The target is a DUF971 family protein from Silvimonas.

Target sequence: MTPQQVVLTAQTLLLDWGDGPLRLTHVQLRAACRCSQCEAARRQGRGQTPAQDIRITRVEPLGHYAVQLVFSDGHDRGIYPWSMLRQLAA

Starting binder sequence: GISKEELIEEIIKFADEVGDLIEEDFEKAKKKLIKFAEKYKNQYSPYTIGDYMFEAVGRTSGEKKKKALKLLALFEWEYYDYLEEQNQ

Folding the sequences together gives this model.
């Protein structure tokens, strides 16, 4: 399920499994974080919209299952299965 | 009950057990995860369990850390939705 191409640009994370590029904005990815802190805040009604100038600063693949994304706000707890990234871009 | 430190050690052991299974048989790994997390649900909130899984990542290295990260991702993207479904 690992994409054939992963490219971080100033505007998007570009992903391609061989059937054409899919693009997710940095804001979309930060908003989609499911870590325990983000999930607890969301369920308690304290969810926050990310700053529009948020950026991914590091992309760390975790084998064939997932990727860790680190963001310019210091958030490093975002871990995203490749399949969920494909779903989010659809 | 179980202490924080004991649960983190159980998480590390569990991640080592199921880390490859997540990629080999996702549905089986998910069922094992749910059973694991539900063992502690009366003592720790699901968000606390998630925090301890993140701490387990910080306490491991190499292949064990990769397995702990895979378990953490499985937990975050599957277990919270499972709990929401149980409350319907």
């Amino acid at each position: 399920m690992t994409p054939q191409q992963v490219v971080l640009t100033a505007q998007t994370l570009l992903l391609d499994w061989g059937d054409g590029p899919l693009r997710l904005t940095h804001v979309q990815l930060r908003a989609a974080c499911r870590c325990s802190q983000c999930e607890a805040a969301r369920r308690q009604g304290r969810g926050q919209t990310p700053a529009q100038d948020i950026r991914i600063t590091r992309v760390e693949p975790l084998g064939h299952y997932a990727v860790q994304l680190v963001f310019s706000d210091g958030h490093d707890r975002g871990i995203y299965p490749w399949s969920m990234l494909r779903q989010l871009a659809a | 009950g179980i202490s924080k430190e004991e649960l983190i050690e159980e998480i590390i052991k569990f991640a080592d057990e199921v880390g490859d299974l997540i990629e080999e048989d996702f549905e089986k790994a998910k069922k094992k995860l749910i059973k694991f997390a539900e063992k502690y649900k009366n003592q720790y909130s699901p968000y606390t369990i998630g925090d301890y899984m993140f701490e387990a990542v910080g306490r491991t290295s190499g292949e064990k850390k990769k397995k702990a990260l895979k378990l953490l991702a499985l937990f975050e993207w599957e277990y919270y939705d499972y709990l929401e479904e149980q409350n319907q």

All structures and effects on binding described here are computational predictions, not measurements.

The first round made the substitution L69F, and predicted binding strength was level with that of the starting design. In the binder's fourth helix, L69 lay against the target's L62 and I79. Phenylalanine kept both contacts and also reached the target's Q68, but the larger hydrophobic surface brought no evident benefit. The starting design remained the current lead.

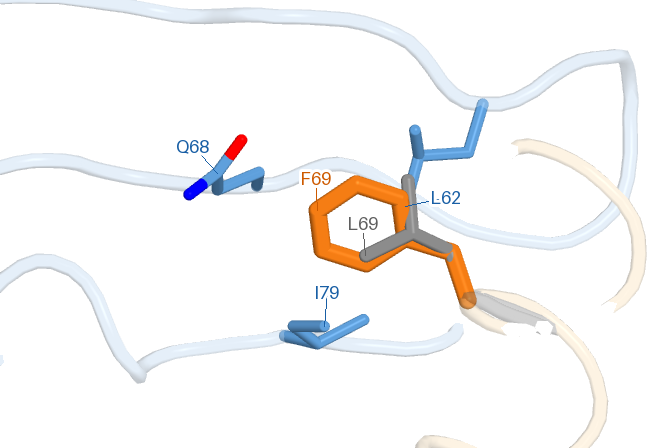
L69F beside the target's L62, Q68 and I79, with the old side chain in gray, the new one in orange and target residues in blue. These views use one predicted model apiece and draw its polar contacts as dashes; the discussion ignores those that don't recur across predictions.

With L69K in the next round, affinity for the target was expected to increase. Lysine still lay along the target's L62 and I79, while adding a salt bridge to E60 and a hydrogen bond to Q68. The binder's L72 lost its contact with I79. Lysine probably suited the site because its hydrocarbon stem could cover the hydrophobic residues while its charged tip reached the polar ones beside them. This variant became the current lead.

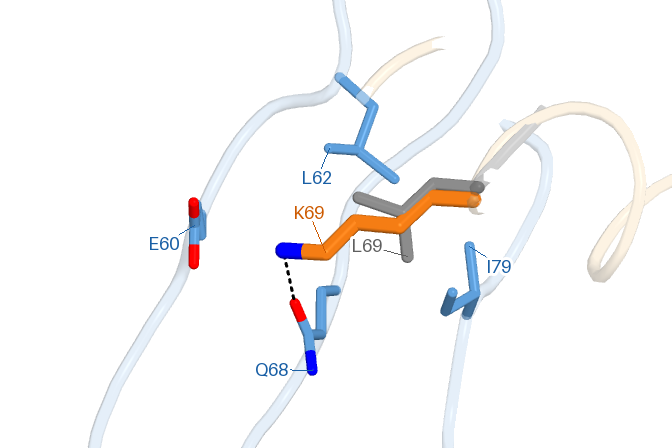
L69K with the target's E60, L62, Q68 and I79.

Upon F54W, in the binder's third helix, the complex was predicted to form far more readily. Phenylalanine had rested against the target's R77, and tryptophan extended that contact to the target's D76. A broad, electron-rich indole is a good partner for arginine, which may explain the gain. Nearby, the hydrogen bond to the target's S36 passed from the binder's D51 to its Y80. F54W was carried forward.

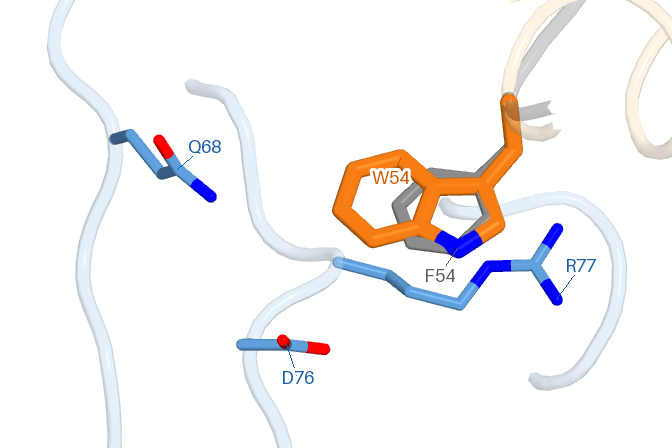
F54W with the target's Q68, D76 and R77.

The binder bearing F26L performed like the current lead in the prediction. This position in the second helix faced the target's Y65, and leucine maintained the contact, although the binder's E23 no longer lay against that tyrosine. An aromatic ring seemed unnecessary here. F26 was retained.

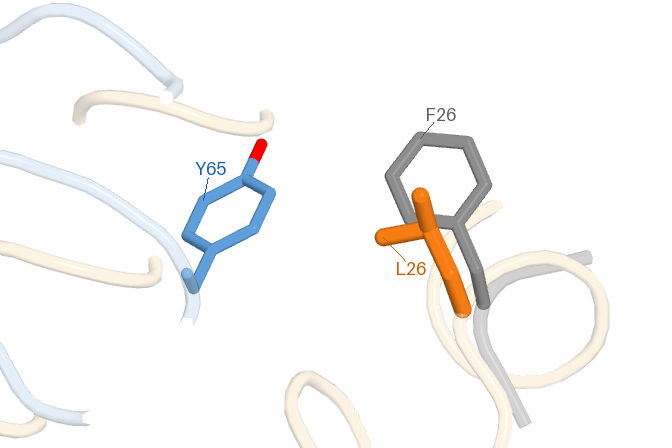
F26L with the target's Y65.

Computed binding strength for F26V was also about equal to that of the current lead. The shorter valine only grazed the target's Y65, and the binder's E23 side-chain packing and L74 backbone hydrogen bond with that residue were lost. Elsewhere, the binder's E23 met the target's G63, its A73 met P81, and its D51 took back the S36 hydrogen bond from Y80. Either these shifts compensated or position 26 contributed little. The current lead was unchanged.

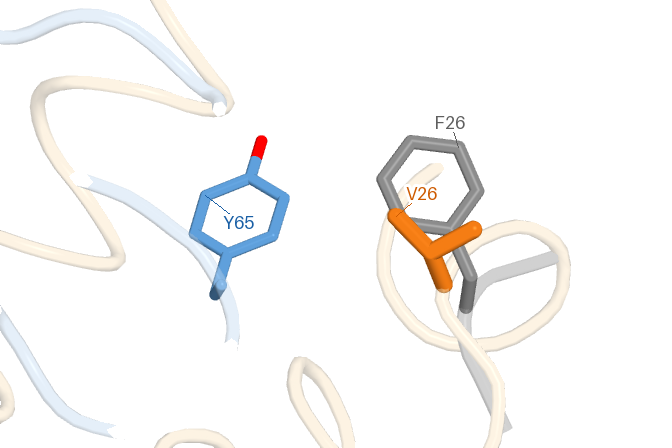
F26V with the target's Y65.

When K66V and E76N were made together in the fourth helix, affinity was expected to rise. Neither lysine nor valine at 66 touched the target consistently. The binder's E76 had contacted the target's R34 and C35 and hydrogen-bonded to S36, including its backbone, whereas asparagine kept only the R34 contact. The binder's D51 again replaced its Y80 as a partner for S36.

The shrinking contacts did not explain the improvement. Removing a negative charge from a close-fitting site might have helped, but the effects of the two substitutions could not be separated. Both entered the current lead.

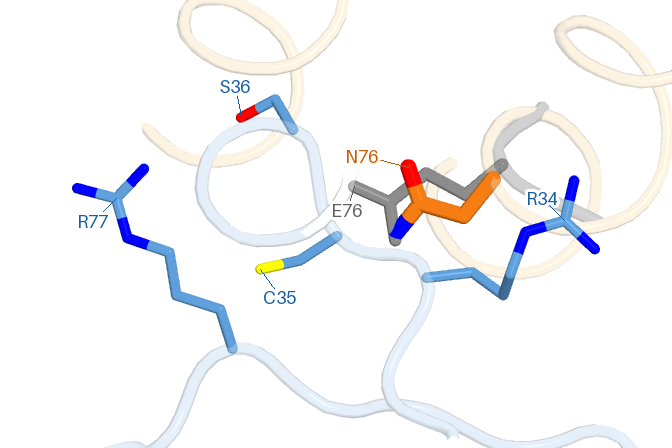
E76N with the target's R34, C35, S36 and R77.

Upon G50Q, the modelled complex formed less readily. Glycine in the third helix had only brushed the target's S36. Glutamine pressed against C35 and S36 and hydrogen-bonded to the backbone of R34 and S36. The binder's V66 and K69 also gained contacts, but its Y47 lost touch with the target's A40. The added bulk may have disturbed how the helix sat against the target, at a cost the new hydrogen bonds did not repay. G50 was kept.

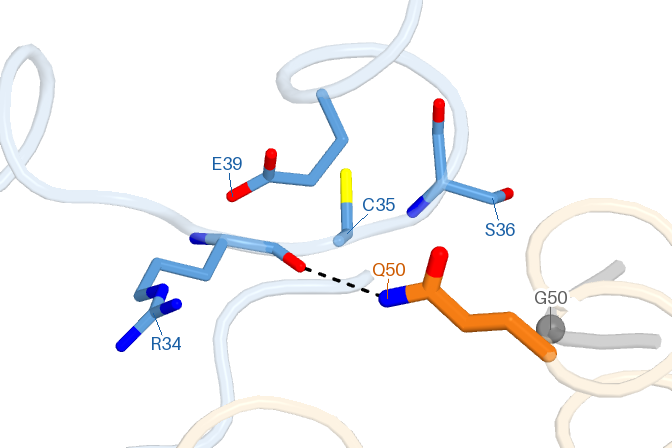
G50Q with the target's R34, C35, S36 and E39.

The binder bearing K69R and L72Y was predicted to match the current lead. Like lysine, arginine touched the target's L62 and I79 and hydrogen-bonded to Q68. It also made the E60 salt bridge, which lysine no longer showed in the current lead. L72 had been at the edge of contact with the target's R77 and I79, whereas tyrosine lay against C35, S36 and R77 and hydrogen-bonded to S36. The binder's N76 gained contact with the target's C35, and its A73 lost Y65. The richer contacts gave no net advantage, and neither substitution was adopted.

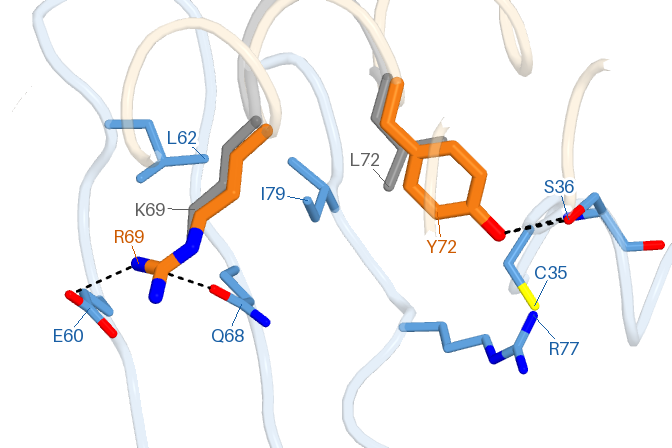
K69R and L72Y with the target's C35, S36, E60, L62, Q68, R77 and I79.

For E23D, in the first helix, predicted binding strength stayed level with the current lead. Glutamate had lain against the target's H64 and Y65 and hydrogen-bonded to their backbone. Aspartate, one methylene shorter, scarcely reached either. Those bonds apparently added little, perhaps because water could satisfy the same groups. E23 stayed.

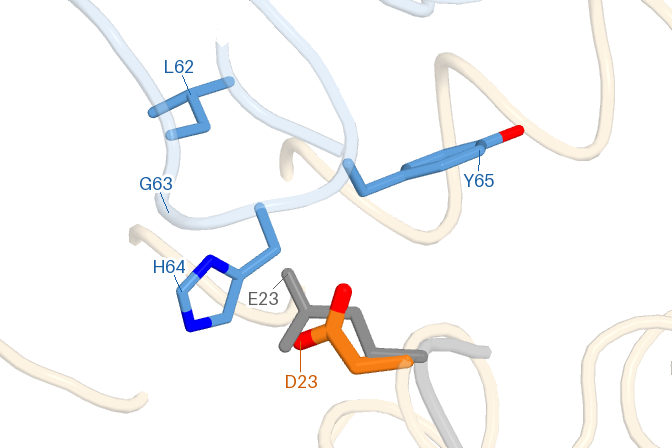
E23D with the target's L62, G63, H64 and Y65.

With D51P and L72M together, affinity was expected to decrease. In the third helix, D51 had formed a hydrogen bond to the target's S36 and a salt bridge to its R77, while proline merely rested against S36. Methionine at 72 made firmer contact with the target's I79, and the binder's N76 and Y80 gained contacts with C35 and S36, respectively. Proline lacks the backbone NH that a helix normally uses, so it was a plausible culprit, although the pairing left that unproven. Both were set aside.

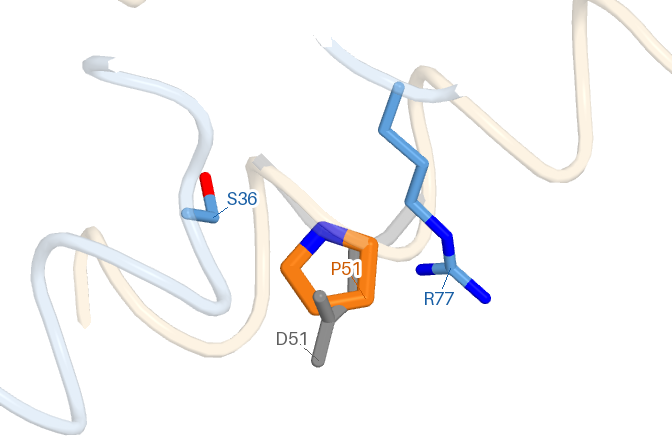
D51P with the target's S36 and R77.

Upon N76L, the complex was predicted to form less readily. Asparagine had touched the target's R34, and leucine touched both R34 and C35. The binder's V66, L72 and L74 gained contacts too, so lost contact could not account for the decline. A branched hydrophobic side chain may have fitted poorly beside the polar backbone of this target loop. N76 remained.

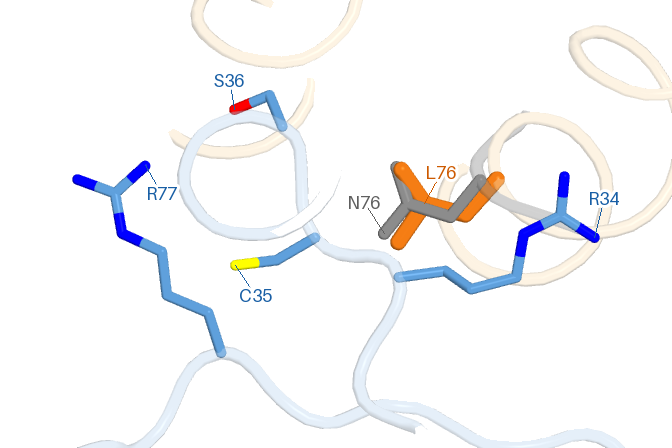
N76L with the target's R34, C35, S36 and R77.

The binder bearing D51S performed about as well as the current lead in the model. Serine made only glancing contact with the target's S36 and R77, giving up both the hydrogen bond and the salt bridge. Those interactions therefore seemed dispensable, which made their loss an unlikely explanation for the decline with D51P and L72M. D51 was retained.

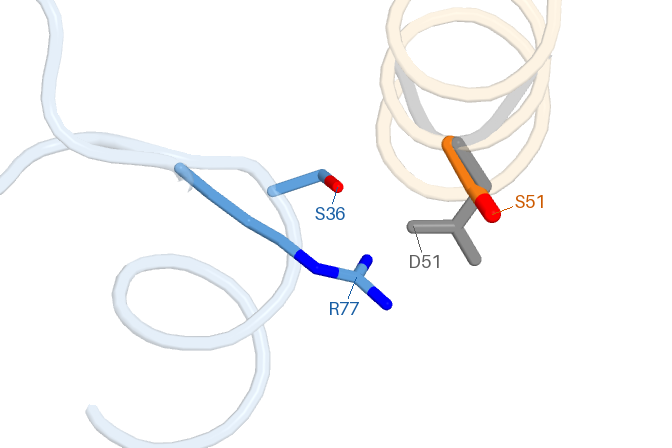
D51S with the target's S36 and R77.

Predicted binding strength for Y47F was on a par with the current lead. Both rings, projecting from the third helix, lay across the target's helical residues E39, A40 and R43, and the variant added a hydrogen bond between the binder's Y80 and the target's R43 that involved the backbone. The tyrosine hydroxyl appeared to contribute little. The current lead kept Y47.

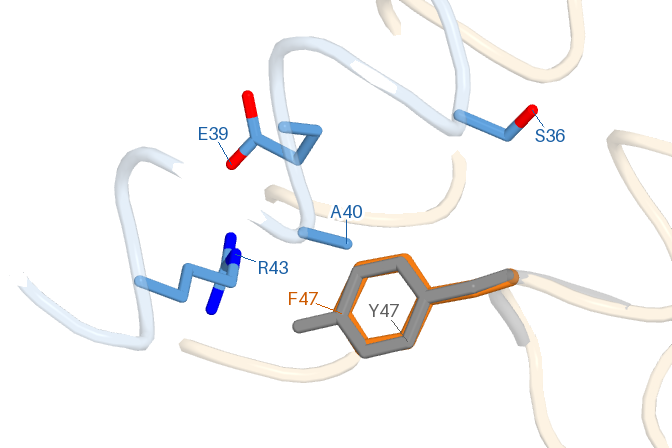
Y47F with the target's S36, E39, A40 and R43.

With D51Y and W77Y combined, affinity was expected to fall sharply. Tyrosine at 51 hardly engaged the target's S36 and R77, and the binder's Y80 picked up a hydrogen bond to S36. In the fourth helix, W77 had nestled among the target's R34, Y80, P81 and M84 and hydrogen-bonded to the backbone of I79. Tyrosine kept R34, P81 and M84, but lost the target's Y80 and bonded to the backbone of A32 instead.

Since D51S had shed the same aspartate interactions harmlessly, losing the indole's fit was the likelier cause, though bulk at 51 could also have mattered. Neither substitution was kept.

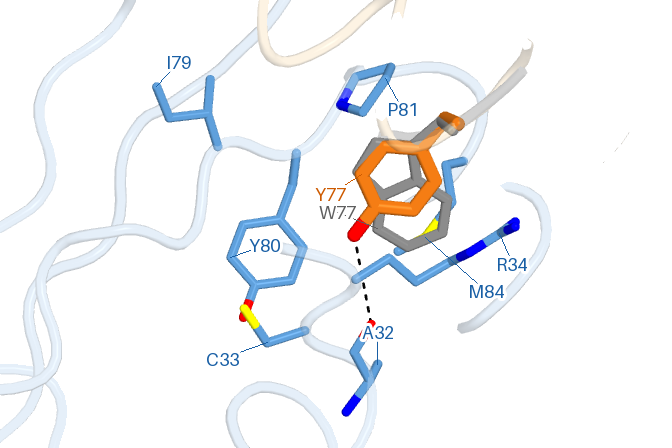
W77Y with the target's A32, C33, R34, I79, Y80, P81 and M84.

Upon D51M and K70M, the modelled complex formed about as readily as before. Methionine at 51 lost the salt bridge to the target's R77 and only skimmed S36, which bonded to the binder's Y80 instead. At 70, in the fourth helix, methionine preserved lysine's contact with the target's Y65 and added L62. The binder's V66 also reached L62, while its E23 stopped lying against Y65. Neither charge seemed essential, unless opposing effects cancelled. The current lead stood.

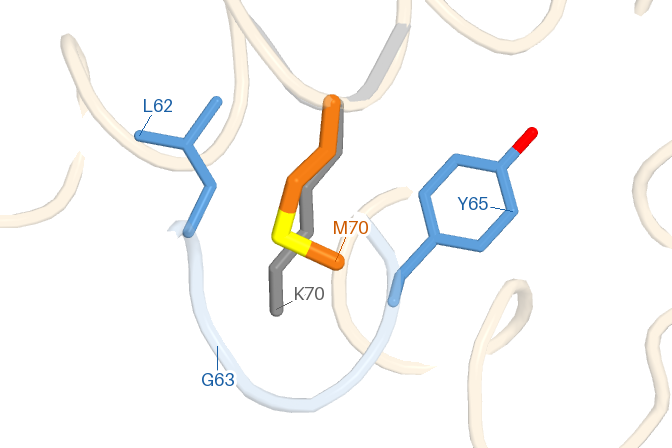
K70M with the target's L62, G63 and Y65.

The binder bearing Y47D and N76E was predicted to underperform the current lead. Aspartate at 47 traded the ring's broad contact with the target's E39, A40 and R43 for a salt bridge to R43, bringing a negative charge near E39 as well. Glutamate at 76 touched the target's C35 in addition to R34, and the binder's V66 and K69 gained contacts. Losing the ring, restoring the glutamate, or both could have caused the drop. The pair was discarded.

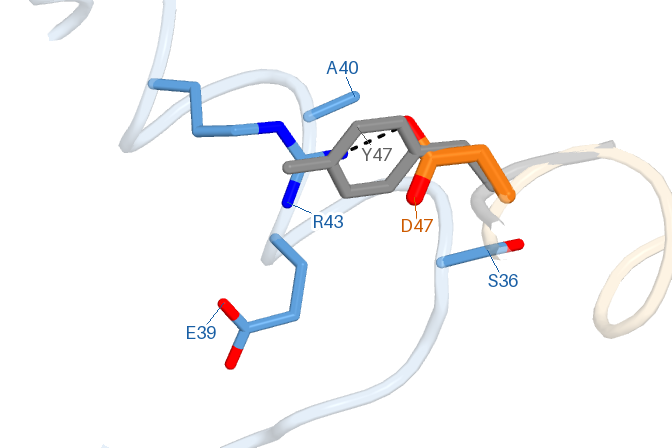
Y47D with the target's S36, E39, A40 and R43.

For N76S, computed binding strength was similar to that of the current lead. Serine kept the contact with the target's R34 and added a hydrogen bond to its backbone, while the binder's K69 and L72 made closer contact with Q68 and I79, respectively. Alongside the leucine and glutamate results, this suggested that the site suited a small, neutral, polar residue. N76 was left in place.

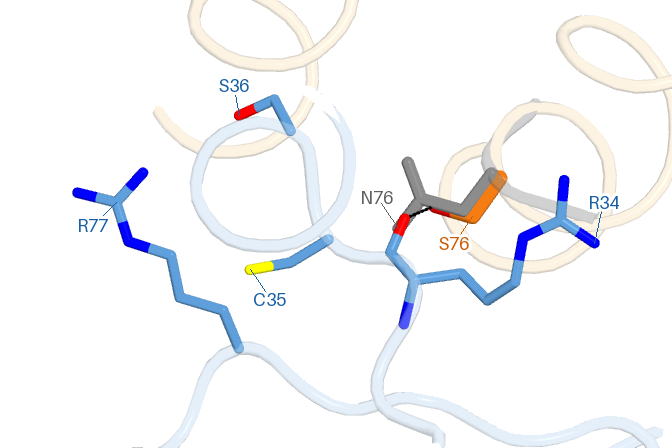
N76S with the target's R34, C35, S36 and R77.

The best design overall carried F54W, K66V, L69K and E76N. It was predicted to bind far better than the starting design, with a confidently modelled interface.

Final binder sequence: GISKEELIEEIIKFADEVGDLIEEDFEKAKKKLIKFAEKYKNQYSPYTIGDYMWEAVGRTSGEKKVKAKKLLALFNWEYYDYLEEQNQ

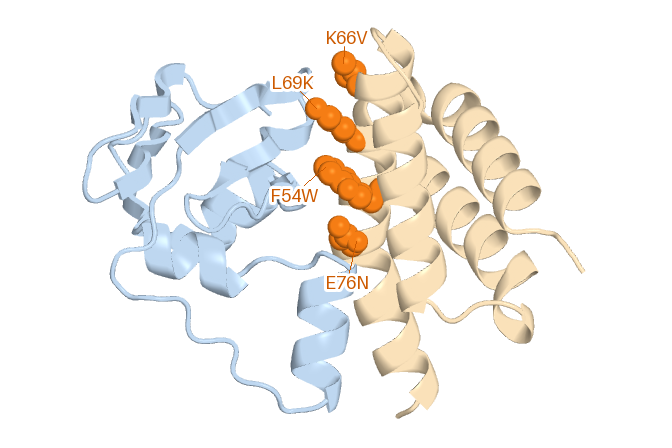
The whole final complex, with the target in pale blue, the binder in pale orange and the side chains that differ from the start as orange spheres.

Against this target, the predictions favor an interface carried mainly by the binder's third and fourth helices. The clearest preferences are tryptophan at 54, against the target's D76 and R77, and lysine at 69, where a long stem crosses L62 and I79 and a charged tip can reach Q68 and sometimes E60. They also support tryptophan at 77, in the pocket lined by the target's R34, Y80, P81 and M84, and an aromatic ring at 47 over E39, A40 and R43, although the unfavorable replacements at both positions came only in pairs. Near the target's R34 to S36 stretch, they favor glycine at 50 and asparagine or serine at 76. Binder positions 23, 26, 51 and 70 appear more forgiving.

The predictions argue against glutamine at 50 and leucine at 76 and, less certainly, against proline or tyrosine at 51, aspartate at 47, glutamate at 76 and tyrosine at 77. Around the target's R34 to S36 in particular, they favor a close fit with small side chains over adding bulk to gain contacts.